# A nanobody against a Flavobacterium DUF5655 protein

A histidine sits on a loop of the target, a DUF5655 domain-containing protein from Flavobacterium, in a site that also takes in helices, strands and several aromatic side chains. The binder is a nanobody of 124 residues. Every structure and binding effect described here is predicted by computation, not measured.

Target sequence: MTRKEHWKNQLNNYTELIEKYKWKQEPMLELVKLFLTNGISELFFPSNSHAALGLSKFANYPLRTEHNMVFISYDQDEDIFKIYFYRGKKNDWLFKKETTVVEDKDINRIKYWLNLI

Starting nanobody: QVQLQESGGGLVQAGESLRLSCAASGGTLSSYDTGWFRQAPGKEREFVASIGSIIGSTYAMDFVKGRFTISRDNSKNTLYLQMNSLKPEDTAVYYCAAQGKRSFKLRPGDIDYWGQGTQVTVSS

Modelled complex:
């Protein structure tokens, strides 16, 4: 499965969650659409931890979890994005940011984190 | 091979609370997507709530809205379900579940490890 196909599956996943299961995850669907158009989808591979979107330089489990990742979730009860900067070798997140809107500064920080090895 | 053991079930009156525990052995629970399912007599096993493996994001079904809270204590390798404002319709066997194949959501066919279940009975 190509990187492009993996990103298309993310659209399908969030659409199904919204339409079939009625979860309030429209903000995640819009974020995936943004990533398809702003270059993130050309640089990184998507994955999932539950309904959270994972980003990595590496396509395959478990290799990707041995390196830096970013996870993004939308907390539908708080109406907020949570961005986790994950340090693979420590099996923890180092830093969490909450935001109502994922802005260009957030995207730049995500790229910076993912390019650290 | 992960083994899951539920506890904390019992008989309670409507409006009361129970806390279910699911202790894991033979593996690290935080490496799995985990959750709770329940099965009432004559009904299919249904998803209740889940918590993700890495960042611990949680979801619960609308029928337990605001009443049930899932959590995980990694130091004790234990998953919890806090059940408040219990109703007779919450009567069921509650099952702890762990899924090693990370996917978008828990599906019964993808569960690798099930607990044996704990009975919760809510009388009016």
């Amino acid at each position: 499965m190509t990187r492009k196909e993996h990103w298309k599956n993310q659209l399908n996943n969030y659409t199904e969650l919204i339409e079939k299961y009625k979860w309030k995850q429209e903000p995640m669907l819009e974020l995936v659409k943004l990533f398809l158009t702003n270059g993130i989808s050309e640089l990184f591979f998507p994955s999932n931890s539950h309904a959270a979107l994972g980003l990595s330089k590496f396509a395959n489990y478990p290799l990707r979890t041995e390196h830096n990742m970013v996870f993004i979730s939308y907390d539908q009860d708080e109406d907020i994005f949570k961005i986790y900067f994950y340090r693979g070798k420590k099996n923890d997140w180092l830093f969490k940011k909450e935001t109502t809107v994922v802005e260009d500064k957030d995207i730049n920080r995500i790229k910076y984190w993912l390019n650290l090895i | 091979q992960v083994q899951l053991q539920e506890s904390g079930g019992g008989l309670v009156q409507a409006g009361e609370s129970l806390r279910l525990s699911c202790a894991a052995s033979g593996g690290t629970l935080s490496s799995y997507d985990t959750g709770w399912f329940r099965q009432a007599p004559g009904k299919e096993r249904e998803f209740v709530a889940s918590i993700g493996s890495i960042i611990g994001s949680t979801y619960a079904m609308d029928f337990v809205k605001g009443r049930f809270t899932i959590s995980r204590d990694n130091s004790k390798n234990t998953l919890y379900l806090q059940m408040n404002s219990l109703k007779p319709e919450d009567t069921a066997v509650y099952y702890c579940a762990a899924q090693g194949k990370r996917s978008f959501k828990l599906r019964p066919g993808d569960i690798d490890y099930w607990g044996q279940g704990t009975q919760v009975t809510v009388s009016s």

Numbering runs sequentially along each chain and follows no antibody scheme. The histidine is the target's His50. At the start, the nanobody's CDR2 loop meets it along with Trp23, Phe71 and Tyr84, while CDR3 reaches His50, Ala51, Tyr61 and the helical stretch from Asn13 to Tyr21. All mutations are in the nanobody, and each design is built on and compared with the running best.

## 1. D33K + Y59G

Asp33 in CDR1 only grazes the target's Ser49 and His50, while Tyr59 in CDR2 rests against target Trp23. The pair comes out behind in the prediction, and the starting design remains the running best.

No binding pose can be assigned with confidence. Glycine strips away the ring that met Trp23 and lysine reverses a charge near His50, so either could be responsible.

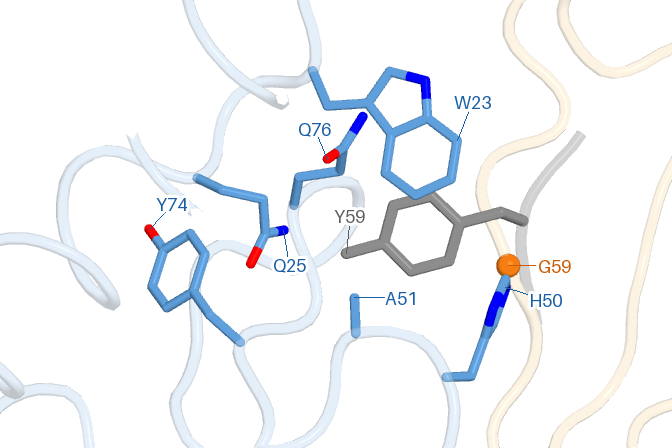
Y59G, laid onto the earlier design's pose, with the old side chain gray, the new residue orange and target residues, including Trp23, His50 and Gln76, blue. Each close-up shows one of several predicted models, with close polar atoms joined by dashes; the discussion ignores those that don't recur across predictions.

## 2. S103R

Ser103 in CDR3 shares a backbone-to-backbone hydrogen bond with the target's His50. With arginine here the modelled interaction gets stronger, and this becomes the running best.

Arg103 keeps that bond and adds no contact of its own. Elsewhere, framework Phe47 settles against target Trp23, and Tyr59 against His50. The benefit may be indirect, since the contacts at 103 do not explain it.

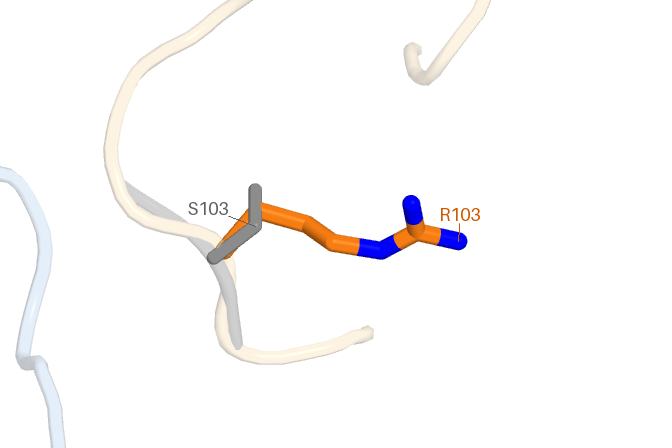
S103R, with no target residue near enough to be drawn.

## 3. G52L + Y59R

Both positions lie in CDR2. Gly52 skims the target's His50, and Tyr59 lies against Trp23, His50 and Ala51. The combination is predicted to diminish binding sharply and is dropped.

The model finds no trustworthy pose. Leucine may crowd a spot where glycine leaves room for His50, or arginine may suit the aromatic surface poorly.

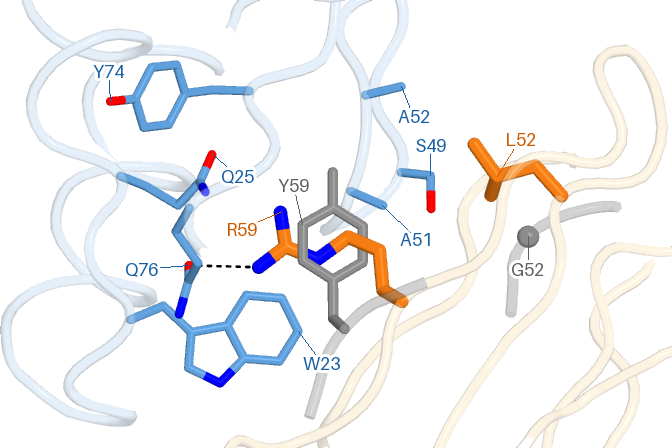
G52L + Y59R, with target residues including Trp23, Ser49, Ala51 and Gln76.

## 4. S57N + F104M

Ser57 in CDR2 makes marginal contact with the target's Ser73. Phe104 in CDR3 nestles among target Asn13, Tyr14, Leu17, Asn48 and Ala51, bonding backbone to backbone with Ala51. The modelled interaction gets much stronger, and both mutations are carried forward.

Met104 preserves the phenylalanine's contacts, while Asn57 hydrogen-bonds to both the side chain and backbone of His50. The backbone of Gly52 also bonds to His50, and Tyr59 reaches target Gln76, although Ile54 leaves target Ser49. Asparagine's amide can both donate and accept hydrogen bonds, making this network a plausible cause, but flexible methionine may also fit its pocket better.

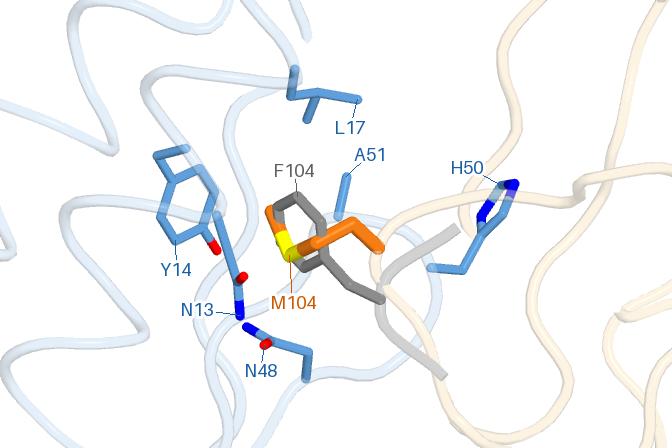
F104M among target Asn13, Tyr14, Leu17, Asn48, His50 and Ala51.

## 5. Y59R + K105D

Tyr59 now touches the target's Trp23, Gln25, Ala51 and Gln76, with a hydrogen bond to Gln25. Lys105 in CDR3 lies along target Leu17, Tyr21 and Trp23. This design falls far behind in the prediction, leaving design 4 as the running best.

Arg59 meets Trp23 and His50 and hydrogen-bonds to Gln76, but Asp105 hardly reaches the target. Arg103 also loses its backbone bond to His50. A short, charged aspartate probably cannot replace the hydrocarbon stretch of lysine on this greasy patch.

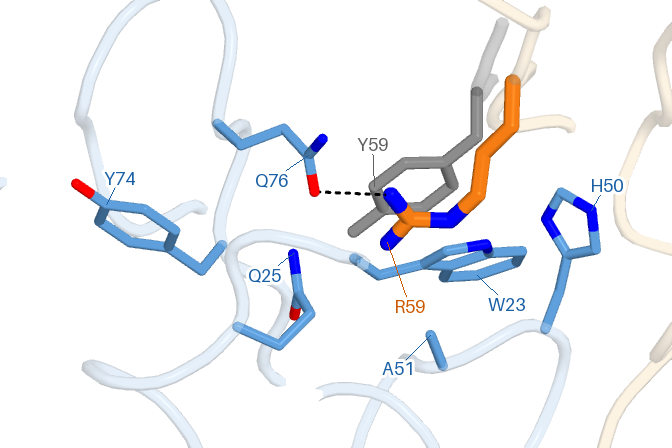
Y59R beside target Trp23, Gln25, His50, Ala51 and Gln76.

## 6. Y59R

The same mutation now stands alone, replacing the tyrosine that contacts target Trp23, Gln25, Ala51 and Gln76. Predicted binding weakens, so Tyr59 stays.

Arginine touches Trp23, His50 and Gln76 and hydrogen-bonds to Gln76, but gives up Gln25 and Ala51. Its charged tip may be a poor match for this surface. The loss is milder than in design 5, suggesting that K105D did additional harm there.

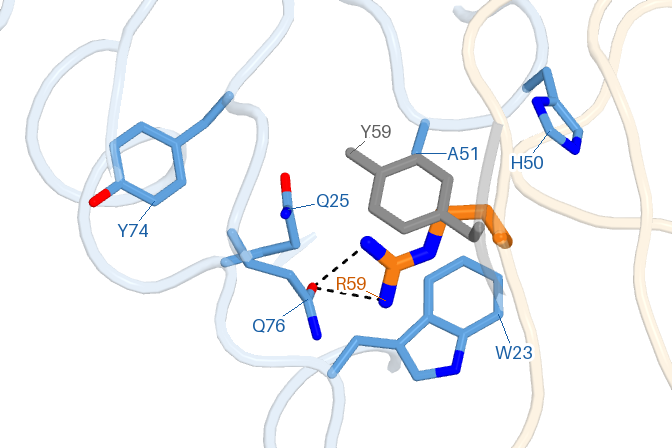
Y59R as a single mutation, near target Trp23, Gln25, His50 and Gln76.

## 7. S50K + Y59D

The nanobody's Ser50 in CDR2 touches and hydrogen-bonds to the target's His50, while Tyr59 covers the patch around Trp23. The modelled interaction becomes far weaker, and neither mutation is kept.

The pose is too uncertain to read contacts from. Lysine is probably too long for serine's place beside His50, and aspartate would bring a charge to Trp23, but their effects cannot be separated.

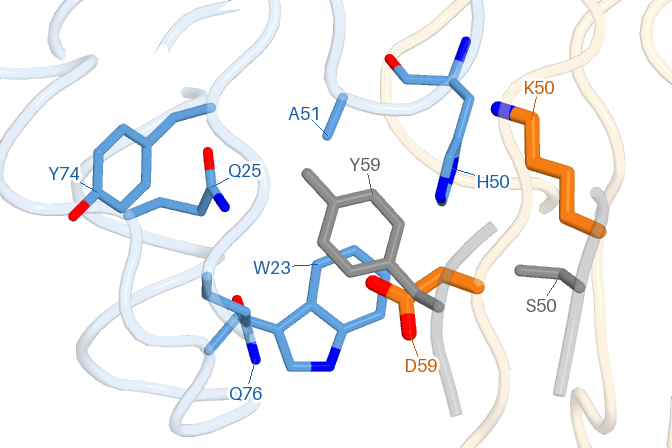
S50K + Y59D, with target Trp23, Gln25, His50, Ala51 and Gln76.

## 8. Y59W

Tryptophan replaces Tyr59, which contacts target Trp23, Ala51 and Gln76 and hydrogen-bonds to Gln25. The mutation is predicted to diminish binding and is set aside.

Trp59 touches all of those residues plus His50, yet the Gln25 hydrogen bond disappears. Asp33 gains contact with His50, while Phe47 loses Trp23. The larger ring may displace its framework neighbour, so wider coverage need not mean a better fit.

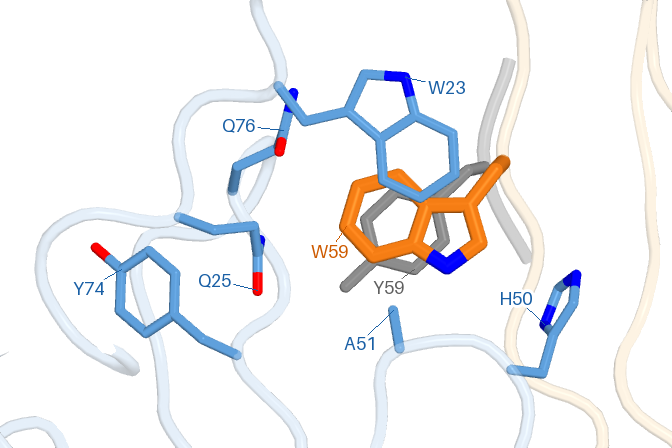
Y59W against target Trp23, Gln25, His50, Ala51 and Gln76.

## 9. R103L + R107S

In CDR3, Arg103 holds the backbone bond to the target's His50, and Arg107 forms a salt bridge with target Glu16. Together the mutations come out behind in the prediction, and design 4 is retained.

Leu103 maintains the backbone bond, but Ser107 has no lasting contact with the target. Losing the charge pair is the more visible explanation, though neither mutation is tested alone.

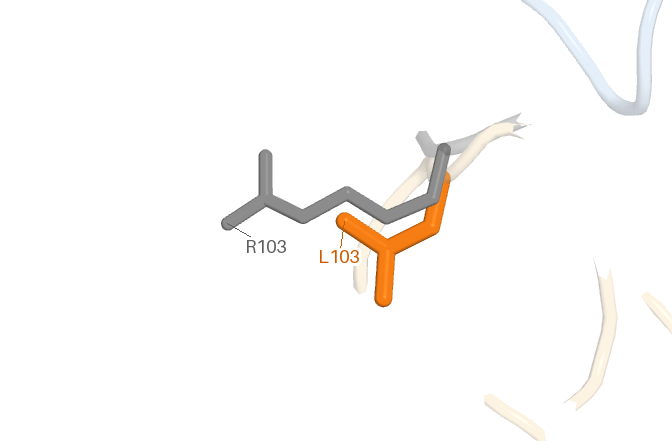
R103L, with no target residue within drawing range.

## 10. K101E + M104P

Lys101 in CDR3 has no stable target contact, and Met104 occupies the pocket around target Tyr14 and Leu17. Predicted binding drops steeply, so the running best is unchanged.

Glu101 also stays clear of the target. Pro104 keeps much of the pocket but no longer reaches Tyr14. Some new hydrogen bonds form to target Ser49 and His50, while the backbones of Gly52 and Asn57 lose theirs to His50. Rigid proline may shift the whole fit, although the charge reversal at 101 could contribute.

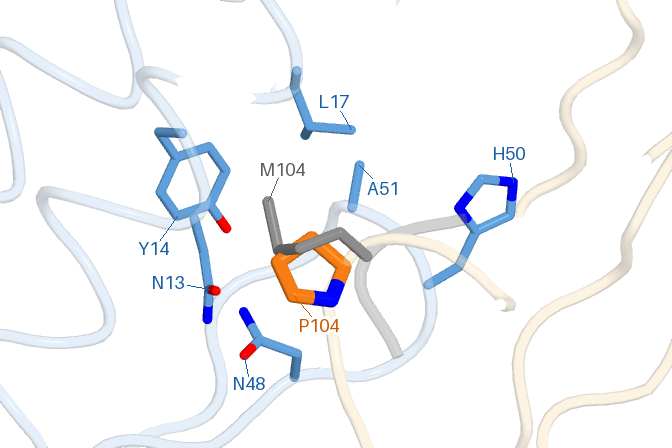
M104P with target Asn13, Tyr14, Leu17, Asn48, His50 and Ala51.

## 11. R102E + R103Y

Arg102 in CDR3 only brushes the target's Asn48, Ser49 and Tyr61, and Arg103 bonds through its backbone to His50. The pair is predicted to boost binding and becomes the new running best.

Glu102 lies against Tyr61 and forms a salt bridge with target Arg64, and Lys101 now meets Tyr61 too. Tyr103 keeps the backbone bond. Turning a like charge near Arg64 into an opposite one is the likely gain, though tyrosine may share the credit.

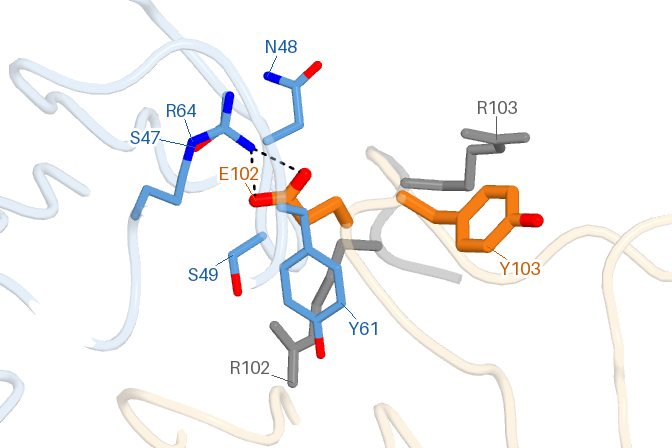
R102E + R103Y near target Asn48, Ser49, Tyr61 and Arg64.

## 12. K105R + R107L

Lys105 stretches across the target's Leu17, Tyr21 and Trp23, and Arg107 at this stage hydrogen-bonds to Tyr21. The modelled interaction weakens greatly, and design 11 remains the running best.

Arg105 abandons that patch to hydrogen-bond with target Asn13 and pair with Glu16, while Leu107 rests on Tyr21. Gly52 and Asn57 lose hydrogen bonds to His50. The new polar contacts apparently cannot make up for these losses.

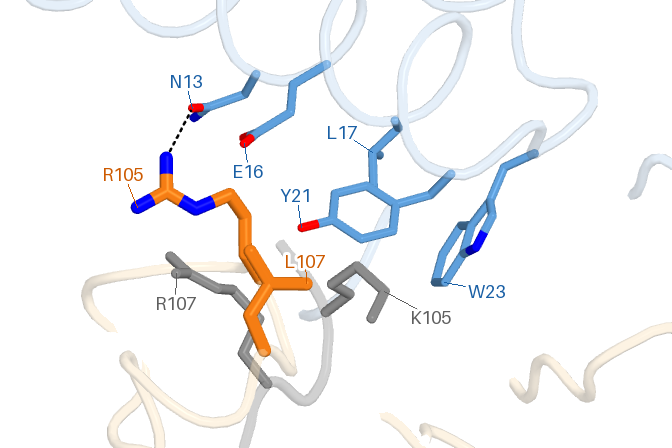
K105R + R107L with target Asn13, Glu16, Leu17, Tyr21 and Trp23.

## 13. K101G

Lys101 leans on the target's Tyr61. Removing its side chain leaves predicted binding about the same, and the running best keeps lysine.

Gly101 scarcely reaches Tyr61, while Glu102 adds close contact with Arg64. The lysine seems to contribute little, or its neighbour compensates.

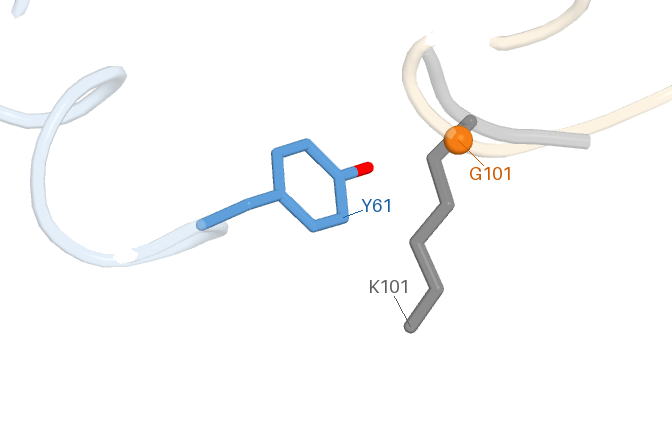
K101G beside target Tyr61.

## 14. I55L + L106Q

Ile55 in CDR2 sits against the target's Phe71 and Tyr84, and Leu106 in CDR3 is only just in touch with His50. In the prediction this design comes out far behind, and it is discarded.

Leu55 keeps both aromatic partners. Gln106 contacts target Tyr21 and Trp23, hydrogen-bonding to the latter. However, Glu102 leaves Tyr61, Tyr103 loses its His50 backbone bond, and Met104 leaves Asn13. Glutamine may pull CDR3 out of position, though an effect of Leu55 cannot be excluded.

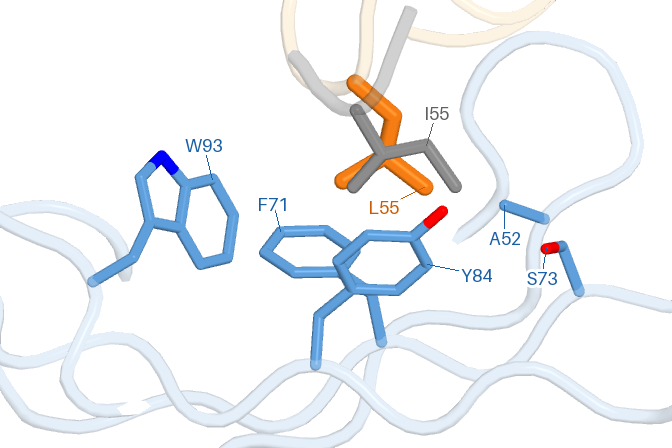
I55L with target Ala52, Phe71, Ser73, Tyr84 and Trp93.

## 15. Y59L + K105I

Tyr59 currently contacts the target's Trp23 and Gln76, and Lys105 contacts Leu17, Tyr21 and Trp23. The modelled interaction strengthens, and both mutations join the running best.

Leu59 fits against Trp23, His50 and Ala51, and Ile105 against Leu17 and Tyr21. The nanobody's framework also engages, with the Ala60 backbone bonding to Trp23 and Met61 meeting Tyr21, while Asp33 touches His50. Compact, nonpolar side chains probably let the surfaces close together, but neither mutation can be credited alone.

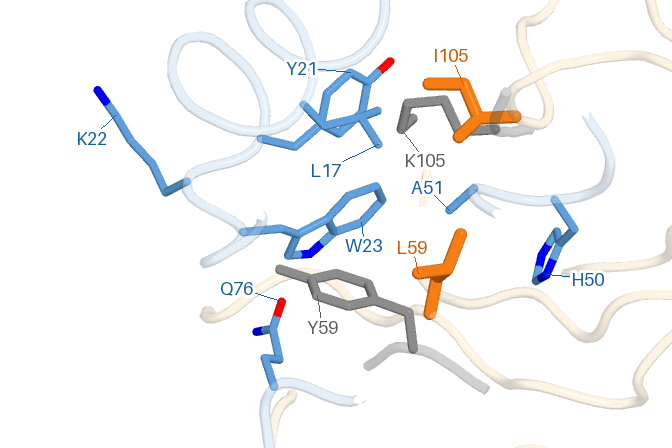
Y59L + K105I with target Leu17, Tyr21, Trp23, His50 and Ala51.

## 16. I51R + I105L

Ile51 in CDR2 makes only glancing contact with the target's His50, and Ile105 covers Leu17 and Tyr21. These mutations are predicted to diminish binding severely, so design 15 stands.

Arg51 remains peripheral, and Leu105 leaves the helix, with Leu106 taking over at Leu17. Asp33, Ser50 and Asn57 each lose some hold on His50. Isoleucine's branching may matter at 105, or arginine may disturb CDR2, where position 51 usually faces the nanobody's core.

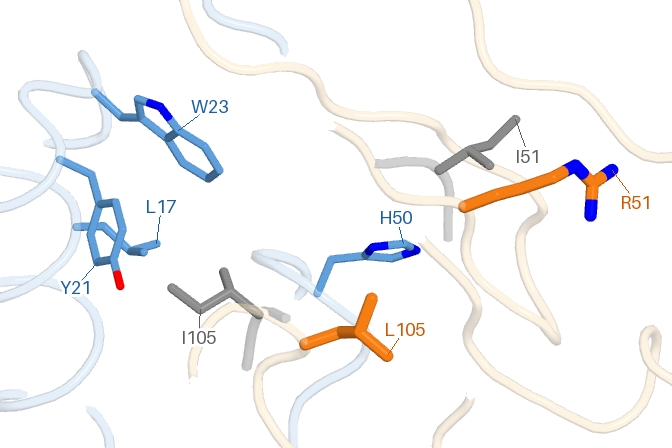
I51R + I105L with target Leu17, Tyr21, Trp23 and His50.

## 17. E102I

Glu102 lies against the target's Tyr61 and Arg64 and forms a salt bridge with the arginine. With isoleucine in its place, the modelled interaction gets weaker, and glutamate is retained.

Ile102 contacts target Ser49 instead. Lys101 loses Tyr61, and Ile105 shifts from Leu17 to Trp23. This single mutation supports the inference that the salt bridge matters.

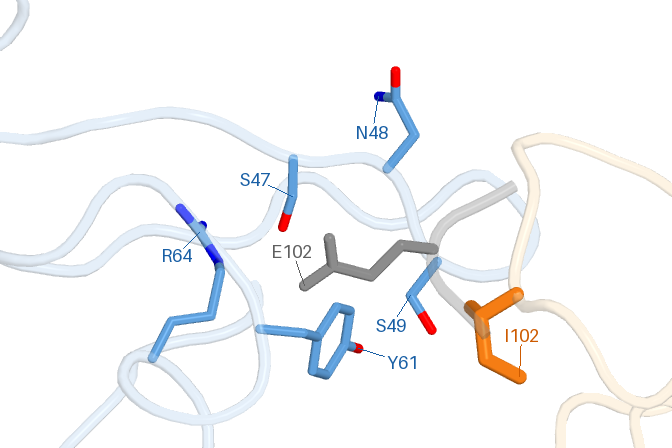
E102I near target Asn48, Ser49, Tyr61 and Arg64.

## The overall best

Design 15 is the overall best, carrying S57N + Y59L + R102E + S103Y + F104M + K105I. It comes out far ahead of the start in the prediction, and its interface is modelled with confidence.

Final nanobody: QVQLQESGGGLVQAGESLRLSCAASGGTLSSYDTGWFRQAPGKEREFVASIGSIIGNTLAMDFVKGRFTISRDNSKNTLYLQMNSLKPEDTAVYYCAAQGKEYMILRPGDIDYWGQGTQVTVSS

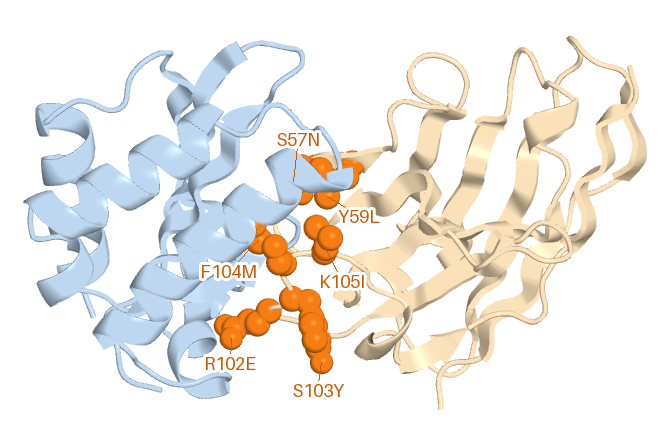
The final complex, with the target pale blue, the nanobody pale orange and side chains that differ from the start as orange spheres.

## What this target wants

The predictions favor a binder that surrounds the target's His50 with hydrogen bonds, from small Ser50 and Gly52, the amide of Asn57 and the backbone at 103. That backbone bond tolerates varied side chains. Next door, methionine at 104 suits the pocket around target Tyr14 and Leu17 while its backbone bonds to Ala51.

On the target's Leu17, Tyr21 and Trp23, the predictions favor compact hydrophobic residues, namely Leu59 and Ile105 together, supported by framework Phe47 and Met61. Ile54 and Ile55 cover target Phe71 and Tyr84, respectively. Charge is favored where it has a partner: Glu102 with target Arg64, Arg107 with Glu16, and, though untested, framework Lys65 with Asp77. The side chain at 101 appears dispensable.

Arginine and tryptophan at 59 and isoleucine at 102 each weaken predicted binding on their own, and aspartate at 105 appears to add to a loss. Evidence from paired mutations also cautions against bulk at 50 or 52, arginine at 51, proline at 104, arginine or leucine at 105, glutamine at 106 and removing Arg107. Above all, the predictions favor preserving the hydrogen bonds around His50, since new contacts elsewhere repeatedly fail to offset their loss.